# A helical minibinder against a DMP19 domain

The target is a protein from Opitutaceae annotated as containing a DNA mimic protein DMP19 C-terminal domain; the sequence may represent only one domain of it.

Target sequence: MNADLAMQRALDRLKRLGFAGLSEEEKTLAAIWHFESKVANAGFERYFKTVDGELARHAPAAFRAVEARTQAEIAEQANAVFGPGGVPTDPRLREQALRTLSDEARRTFDALERRYFESARDLEDRLARYLERHAPAAR

Starting binder, 65 residues: SEVERLEAYYRELLARVEASGDEIAAERLEKRYREFSDLVRSGRADERDKRFFRRILLFFEVELR

Structure prediction before any mutation:
């Protein structure tokens, strides 16, 4: 199965069922696609403003599950900008934190974005291997 | 060629992003293209780079609705 198709399906199911209703594989795919698409389009600040908080907290584990260790580190470091408690699941608390970002935190987001696009070209291959390991039964 | 098809898709997509009024997305899409184009001109773009750029274009297209 094409990885992009599987990821789009996972996002459709996220809308219908919510995060808790997804399988572990669906959580992995949804977290990665949302991370990538928002970071590419609008950067980390918009990503955190718009993402489901549970999905954002899951992103490091999702990248580890597909053996994308560099991307897992990037997602973990981006989440750590919110402090030791991690990404707030409450969107109001998350937005408040984003409004009070230091200049250092903003520079951290910029650097993480650059590192992501410098290092992510093999992610599609990793996603394909992940789908093979977890069976083609997306139907 | 595949590079020519990707560049044609990029140009079409950029025009649609610009028409939507999303200046941030347009600037970021142009940035992703410059990075890809630099690899092509330097002879360093492999099949993985082409697939990655195609995937990036899809991210912008999906966000247009």
């Amino acid at each position: 199965m094409n990885a992009d198709l599987a990821m789009q399906r996972a996002l459709d199911r996220l809308k219908r069922l919510g995060f808790a209703g997804l399988s572990e594989e669906e959580k992995t795919l949804a977290a990665i696609w949302h991370f990538e698409s928002k970071v590419a389009n609008a950067g980390f600040e918009r990503y955190f403003k718009t993402v489901d908080g549970e999905l954002a907290r899951h992103a490091p584990a999702a990248f580890r599950a597909v053996e994308a260790r560099t991307q897992a580190e990037i997602a973990e470091q981006a989440n750590a900008v919110f402090g030791p408690g991690g990404v707030p699941t409450d969107p109001r608390l998350r937005e408040q934190a984003l409004r009070t970002l230091s200049d250092e935190a903003r520079r951290t987001f910029d650097a993480l974005e650059r590192r992501y696009f410098e290092s992510a070209r093999d992610l599609e291959d990793r996603l394909a291997r992940y789908l093979e390991r977890h069976a083609p039964a997306a139907r | 060629s595949e590079v020519e098809r990707l560049e044609a898709y990029y140009r079409e997509l950029l025009a649609r992003v610009e028409a939507s009024g999303d200046e941030i997305a347009a600037e970021r899409l142009e940035k992703r293209y410059r990075e890809f184009s630099d690899l092509v001109r330097s002879g360093r773009a492999d099949e993985r780079d082409k697939r990655f750029f195609r995937r990036i274009l899809l991210f912008f297209e999906v966000e247009l609705r």

The site combined a mostly helical stretch of the target, from Trp33 to Arg46, with a second stretch from Glu113 to Asp125. The binder faced it with helices 2 and 3. All complexes described here were modeled, and the binding outcomes are predictions drawn from them, not measurements.

## Around target Arg121 and Asp125

Binding with Arg32Met, Arg48Asn and Ile56Leu together was predicted to worsen sharply. In the starting design, binder Arg32 and Arg48 formed salt bridges with target Glu113 and Asp125, respectively, and Ile56 rested on target Phe117. The candidate could not be placed reliably, so lost charge pairing was only a possible cause.

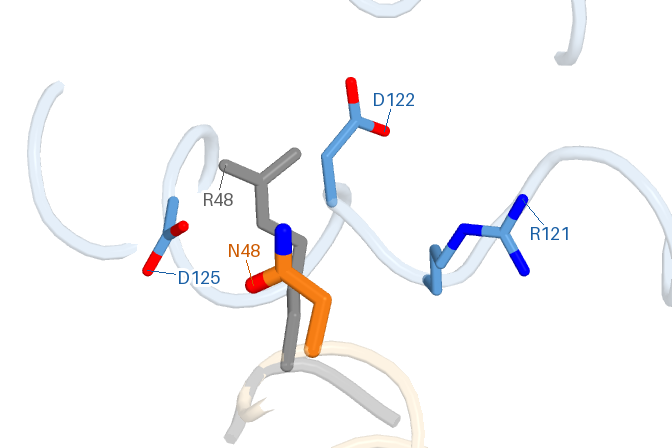
Arg48Asn, overlaid on the earlier design's pose near target Arg121, Asp122 and Asp125, with the old side chain gray, the new one orange and target residues blue. Throughout, dashed lines are the polar contacts of just the one model drawn; some don't hold up in repeat predictions, and the text doesn't count them.

When Arg48Lys was introduced alone, the prediction was improved binding. Like arginine, this helix 3 lysine lay against target Arg121 and paired with Asp125, but it also formed a salt bridge with Asp122. Its compact charged tip may have fitted better between the acids. This candidate became the current lead.

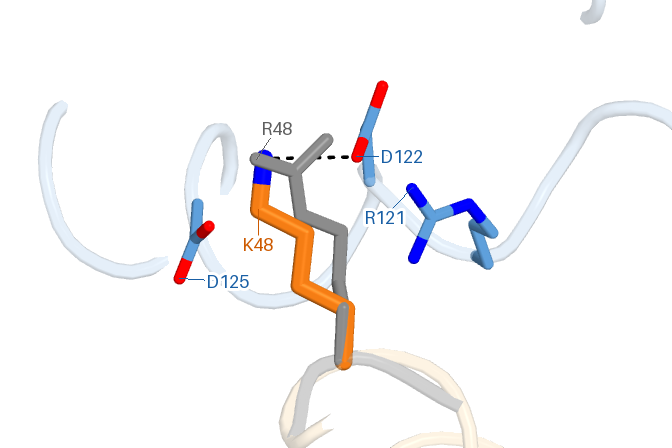
Arg48Lys with target Arg121, Asp122 and Asp125.

Applied to the current lead, Lys48Tyr, Phe52Tyr and Glu63Ser strongly disfavored predicted binding. Tyr48 offered target Asp125 a hydrogen bond in place of lysine's salt bridges, and Ser63 gave up the pairing with target Lys38. Tyr52 kept phenylalanine's contacts, while binder Ile56 lost target Phe117. Removing charge pairs at both ends of helix 3 plausibly contributed.

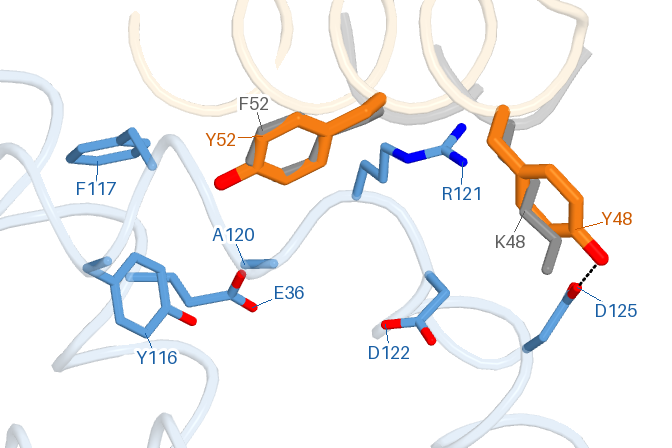
Phe52Tyr and Lys48Tyr among target residues including Phe117, Arg121, Asp122 and Asp125.

Modeled binding with Asp46Gly held. The mutation removed a salt bridge from the binder's loop to target Arg121, perhaps dispensable because binder Asp49 also paired with that arginine. Like every neutral candidate, it was not carried forward.

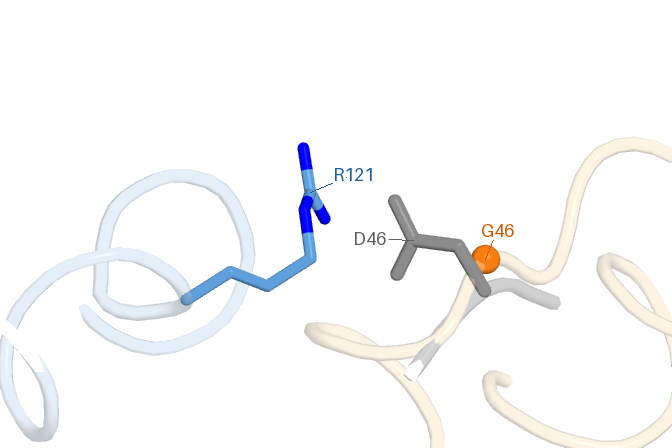
Asp46Gly beside target Arg121.

## Helix 3 and target Glu124

With Glu35Tyr, Arg51Tyr and Leu58Ala introduced, the computed verdict was severe impairment. Binder Glu35 had no persistent contact, but Arg51 had paired with target Glu124 and Asp125, and Leu58 had leaned on target Asp4 and Trp33. No dependable pose emerged, and the responsibility could not be divided.

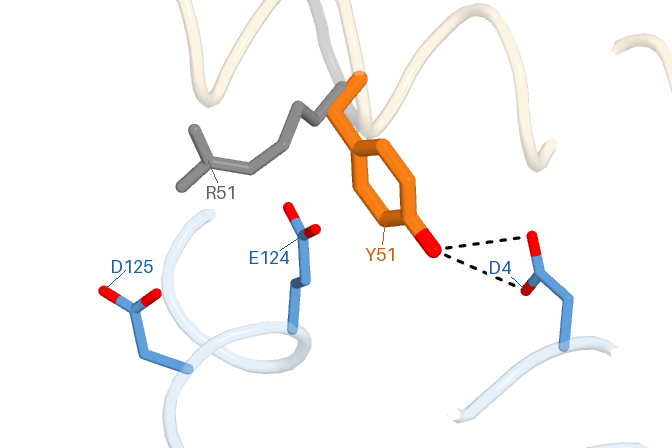
Arg51Tyr with target Asp4, Glu124 and Asp125.

In the current lead, Arg54Ala with Phe60Leu was predicted to be binding-neutral. Ala54 lost a salt bridge to target Glu124, and Leu60 only grazed target Asn41, where phenylalanine had covered Ala40 and Asn41. Other contacts shifted, including a new salt bridge from binder Asp22 to target Arg46, which may have compensated.

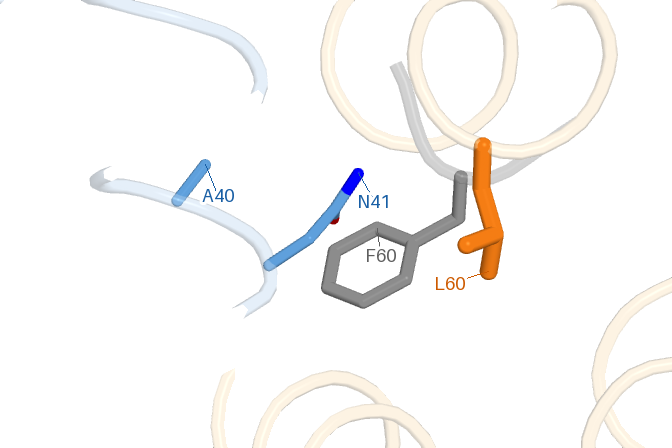
Phe60Leu with target Ala40 and Asn41.

Binding with Arg51Glu and Phe52Leu was expected to worsen. Glu51 put a negative charge beside target Glu124, where arginine had supplied a complementary one. Leu52 retained target Ala120 and Arg121 but no longer reached Phe117. Repulsion, reduced packing or both could have been responsible.

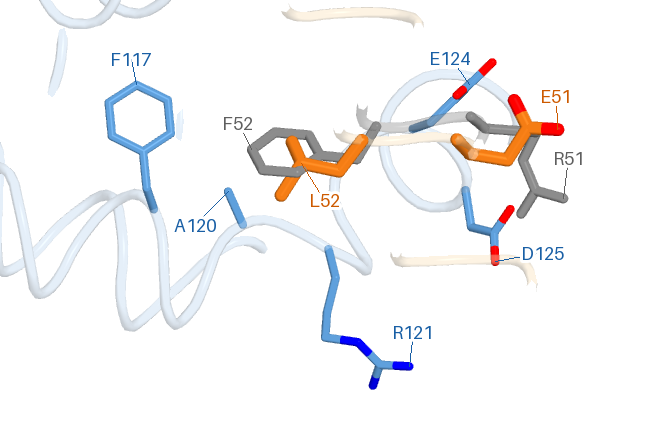
Phe52Leu and Arg51Glu with target Phe117, Ala120, Arg121, Glu124 and Asp125.

## Target Glu113 and the interface margins

When Arg28His was introduced, the modeled verdict was improvement. On helix 2, histidine kept the packing against target Asn41 and Ala42, lost a hydrogen bond to the Val39 backbone, and met Glu113 with a hydrogen bond instead of a salt bridge. Binder Lys31 now paired with target Glu113, and binder Asp22 with target Arg46. The shorter side chain may have let these neighbors engage. This became the current lead.

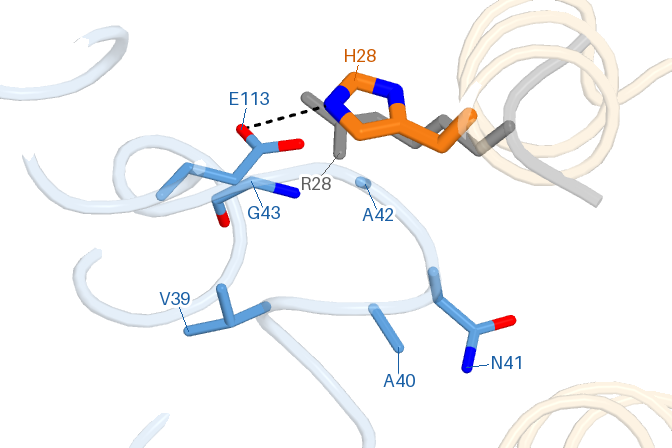
Arg28His with target Val39 through Gly43 and Glu113.

Applied to this lead, Glu47Arg was neutral for predicted binding. Neither side chain at this helix 3 position held a target contact, which probably explained the tolerance of a charge reversal. Added packing by binder Arg51 and Glu63 brought no evident benefit.

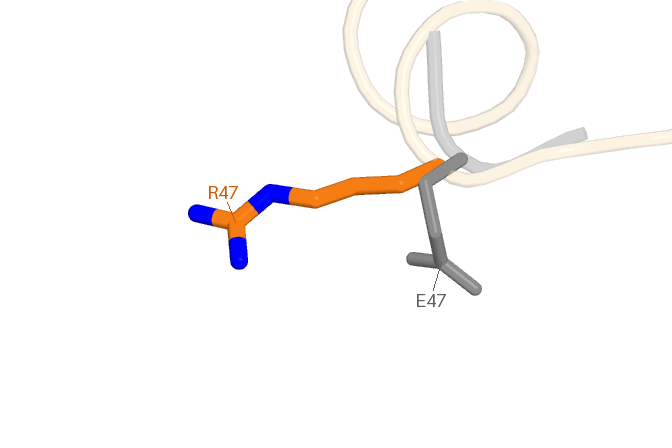
Glu47Arg, with no target residue close enough to be drawn.

Binding with Arg32Ile and Arg55Ala was predicted to deteriorate greatly. Binder Arg32 had paired with target Glu113 and lain on Phe117, while binder Arg55 had bridged target Asp4 and Glu36. Neither replacement could pair with an acid, and the candidate had no trustworthy pose. At least one of these arginines probably mattered, though neither was changed alone.

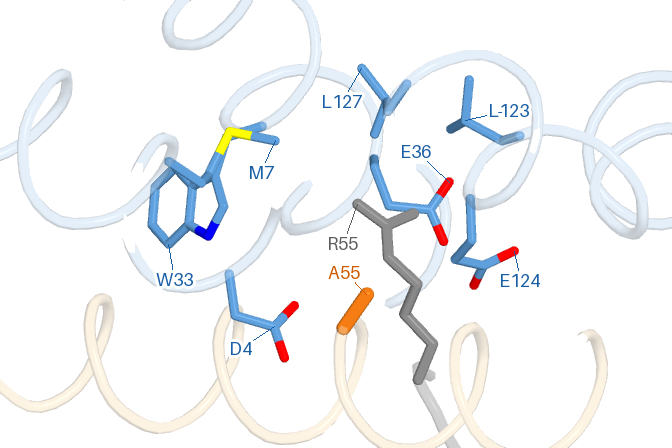
Arg55Ala among target residues including Asp4, Trp33, Glu36 and Glu124.

With Ser42Ala introduced in helix 2, the prediction was no change. Neither serine nor alanine engaged the target consistently, so the hydroxyl had no apparent role at the interface.

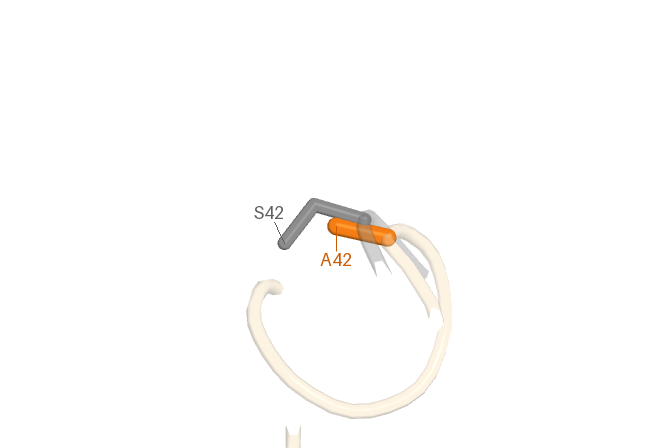
Ser42Ala on the binder, with no target residue near enough to be shown.

Made in the current lead, Ile24Leu was likewise binding-neutral in the model. Both helix 2 side chains rested on target Ala42, suggesting that this small nonpolar contact accepted either branching pattern.

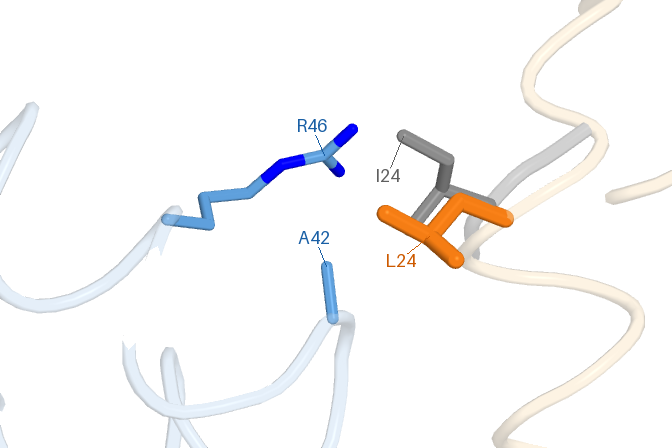
Ile24Leu with target Ala42 and Arg46.

## From target Trp33 to Asn41, and Phe117

Predicted binding with Phe59Asn held. Asparagine kept contact with target Trp33 and Ser37 but lost the packing on Glu36 and the hydrogen bond from the binder backbone to Asn41. Binder Ile56 picked up target Glu36, and binder Arg55 exchanged target Asp4 for Glu124. These adjustments may have offset the missing ring.

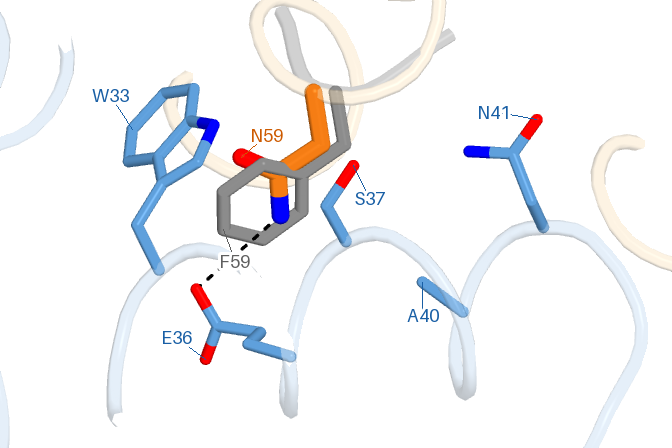
Phe59Asn with target Trp33, Glu36, Ser37, Ala40 and Asn41.

When His28Met and Arg51Ile were introduced, the computed verdict was impairment. Met28 preserved the packing on target Asn41 and Ala42 without hydrogen-bonding to Glu113. Ile51 touched target Glu124 but could not replace arginine's salt bridges, and binder Phe59 lost its backbone hydrogen bond to target Asn41. Nonpolar contact seemed a poor substitute at one or both positions.

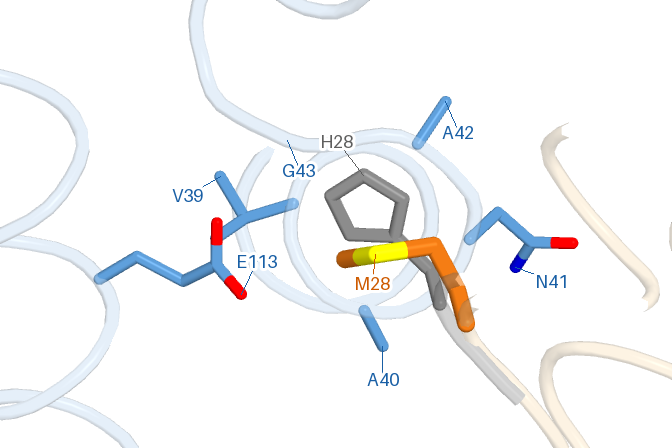
His28Met with target Val39 through Gly43 and Glu113.

Applied to the current lead, Ala25Arg and Leu39Lys favored predicted binding. Binder Ala25 had only brushed target Asn41 and Arg46, whereas arginine lay along Asn41 and hydrogen-bonded to it. Position 39, also on helix 2, went from no lasting contact to a potentially repulsive approach to target Arg121. The contacts made Arg25 the likelier contributor, but it was not isolated. Both mutations entered the current lead.

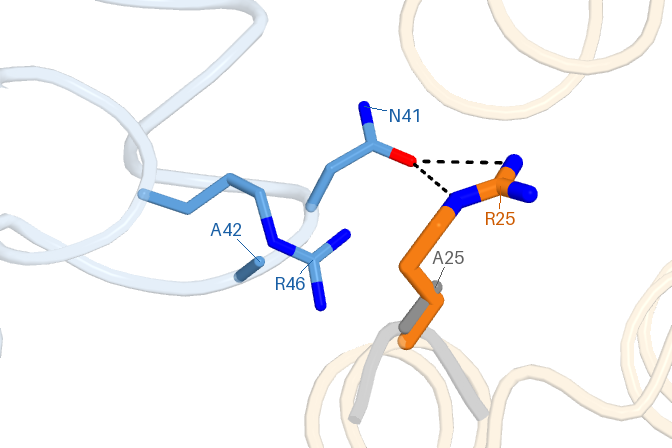
Ala25Arg with target Asn41, Ala42 and Arg46.

Binding with Glu35Asp was expected to hold. Shortening this helix 2 acid removed only a glancing contact with target Phe117, apparently too marginal to matter.

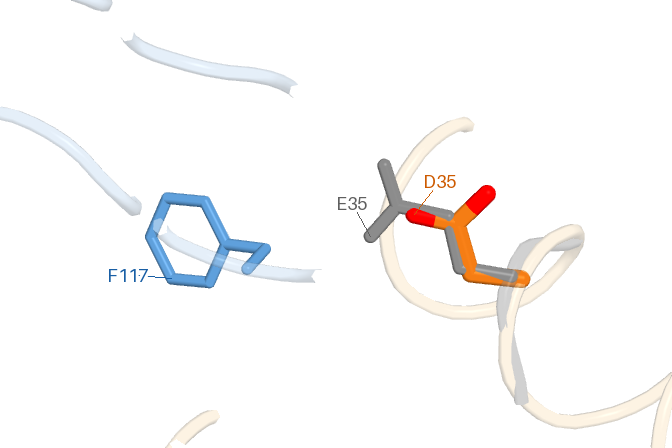
Glu35Asp near target Phe117.

With Phe52Met, Leu58Ile and Phe59Tyr introduced, the prediction was improvement. Met52 kept the packing on target Phe117, Ala120 and Arg121, while Ile58 withdrew from target Asp4 and Trp33. Tyr59 retained phenylalanine's contacts and added a hydrogen bond to target Glu36, a natural partner for its hydroxyl. Binder Arg32 and Arg51 gained packing on target Ala40 and Glu124, respectively. No single mutation could be credited, and all three were carried into the current lead.

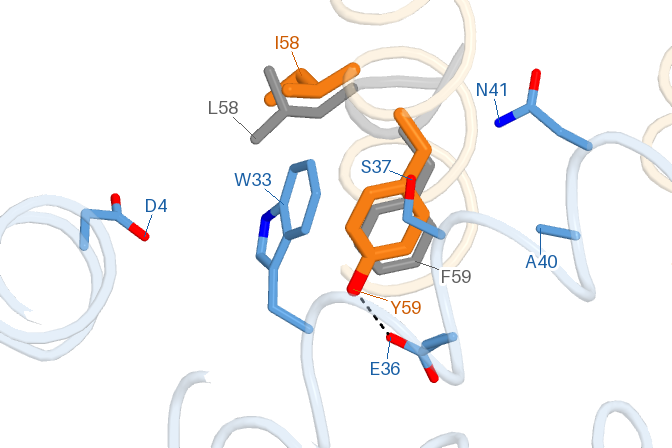
Phe59Tyr and Leu58Ile with target Asp4, Trp33, Glu36, Ser37, Ala40 and Asn41.

Applied to that lead, Met52Trp disfavored modeled binding. Tryptophan kept methionine's contacts and extended to target Glu36 and Tyr116, but binder Arg32 lost its packing and backbone hydrogen bond at target Ala40. The bulky ring may have gained its wider footprint at that neighbor's expense.

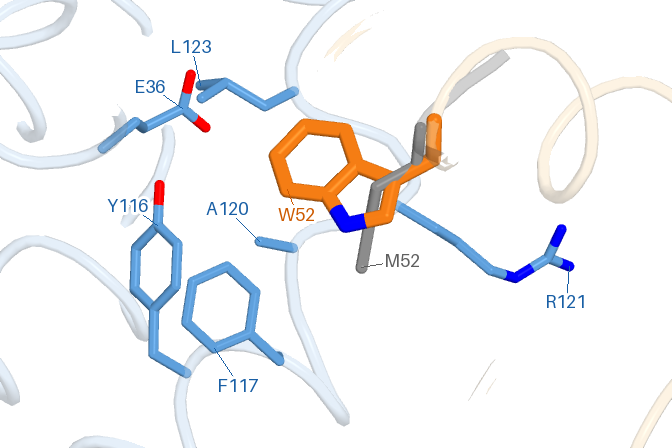
Met52Trp among target residues including Glu36, Tyr116, Phe117, Ala120 and Arg121.

## What this target wants from a binder

The best design carried Ala25Arg, Arg28His, Leu39Lys, Arg48Lys, Phe52Met, Leu58Ile and Phe59Tyr. It was predicted to bind far better than the starting design, and its interface was modeled with confidence.

Final binder: SEVERLEAYYRELLARVEASGDEIRAEHLEKRYREFSDKVRSGRADEKDKRMFRRILIYFEVELR

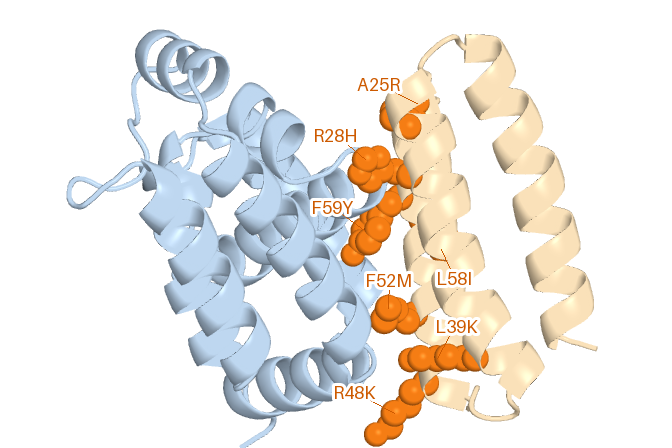
The whole final complex, with the target pale blue, the binder pale orange and side chains that differ from the start shown as orange spheres.

The predictions favored positive side chains facing the target's acids: binder Lys48 at Asp122 and Asp125, Arg51 at Glu124 and Asp125, Arg55 at Glu36 and Glu124, and Lys31 and Arg32 at Glu113. Binder Asp22, Asp49 and Glu63 complemented target Arg46, Arg121 and Lys38, respectively. Around target Asn41, the models favored side chains able both to pack and to hydrogen-bond, namely binder His28 and, less certainly, Arg25. Only Lys48 and His28 showed gains as single mutations.

The nonpolar contacts came from binder Met52 and Ile56 on target Phe117, Tyr59 and Val62 on Trp33, Phe60 on Ala40, and Ile24 on Ala42. Position 52 appeared to suit a moderately sized side chain that still reached target Phe117. Position 59 tolerated asparagine, so a ring was not essential there, and binder positions 35, 42, 46 and 47 accepted the single mutations tried.

The predictions argued against tryptophan at binder position 52 and against removing the positive charge at 32, 48, 51 or 55, although those charges were only ever removed alongside other mutations.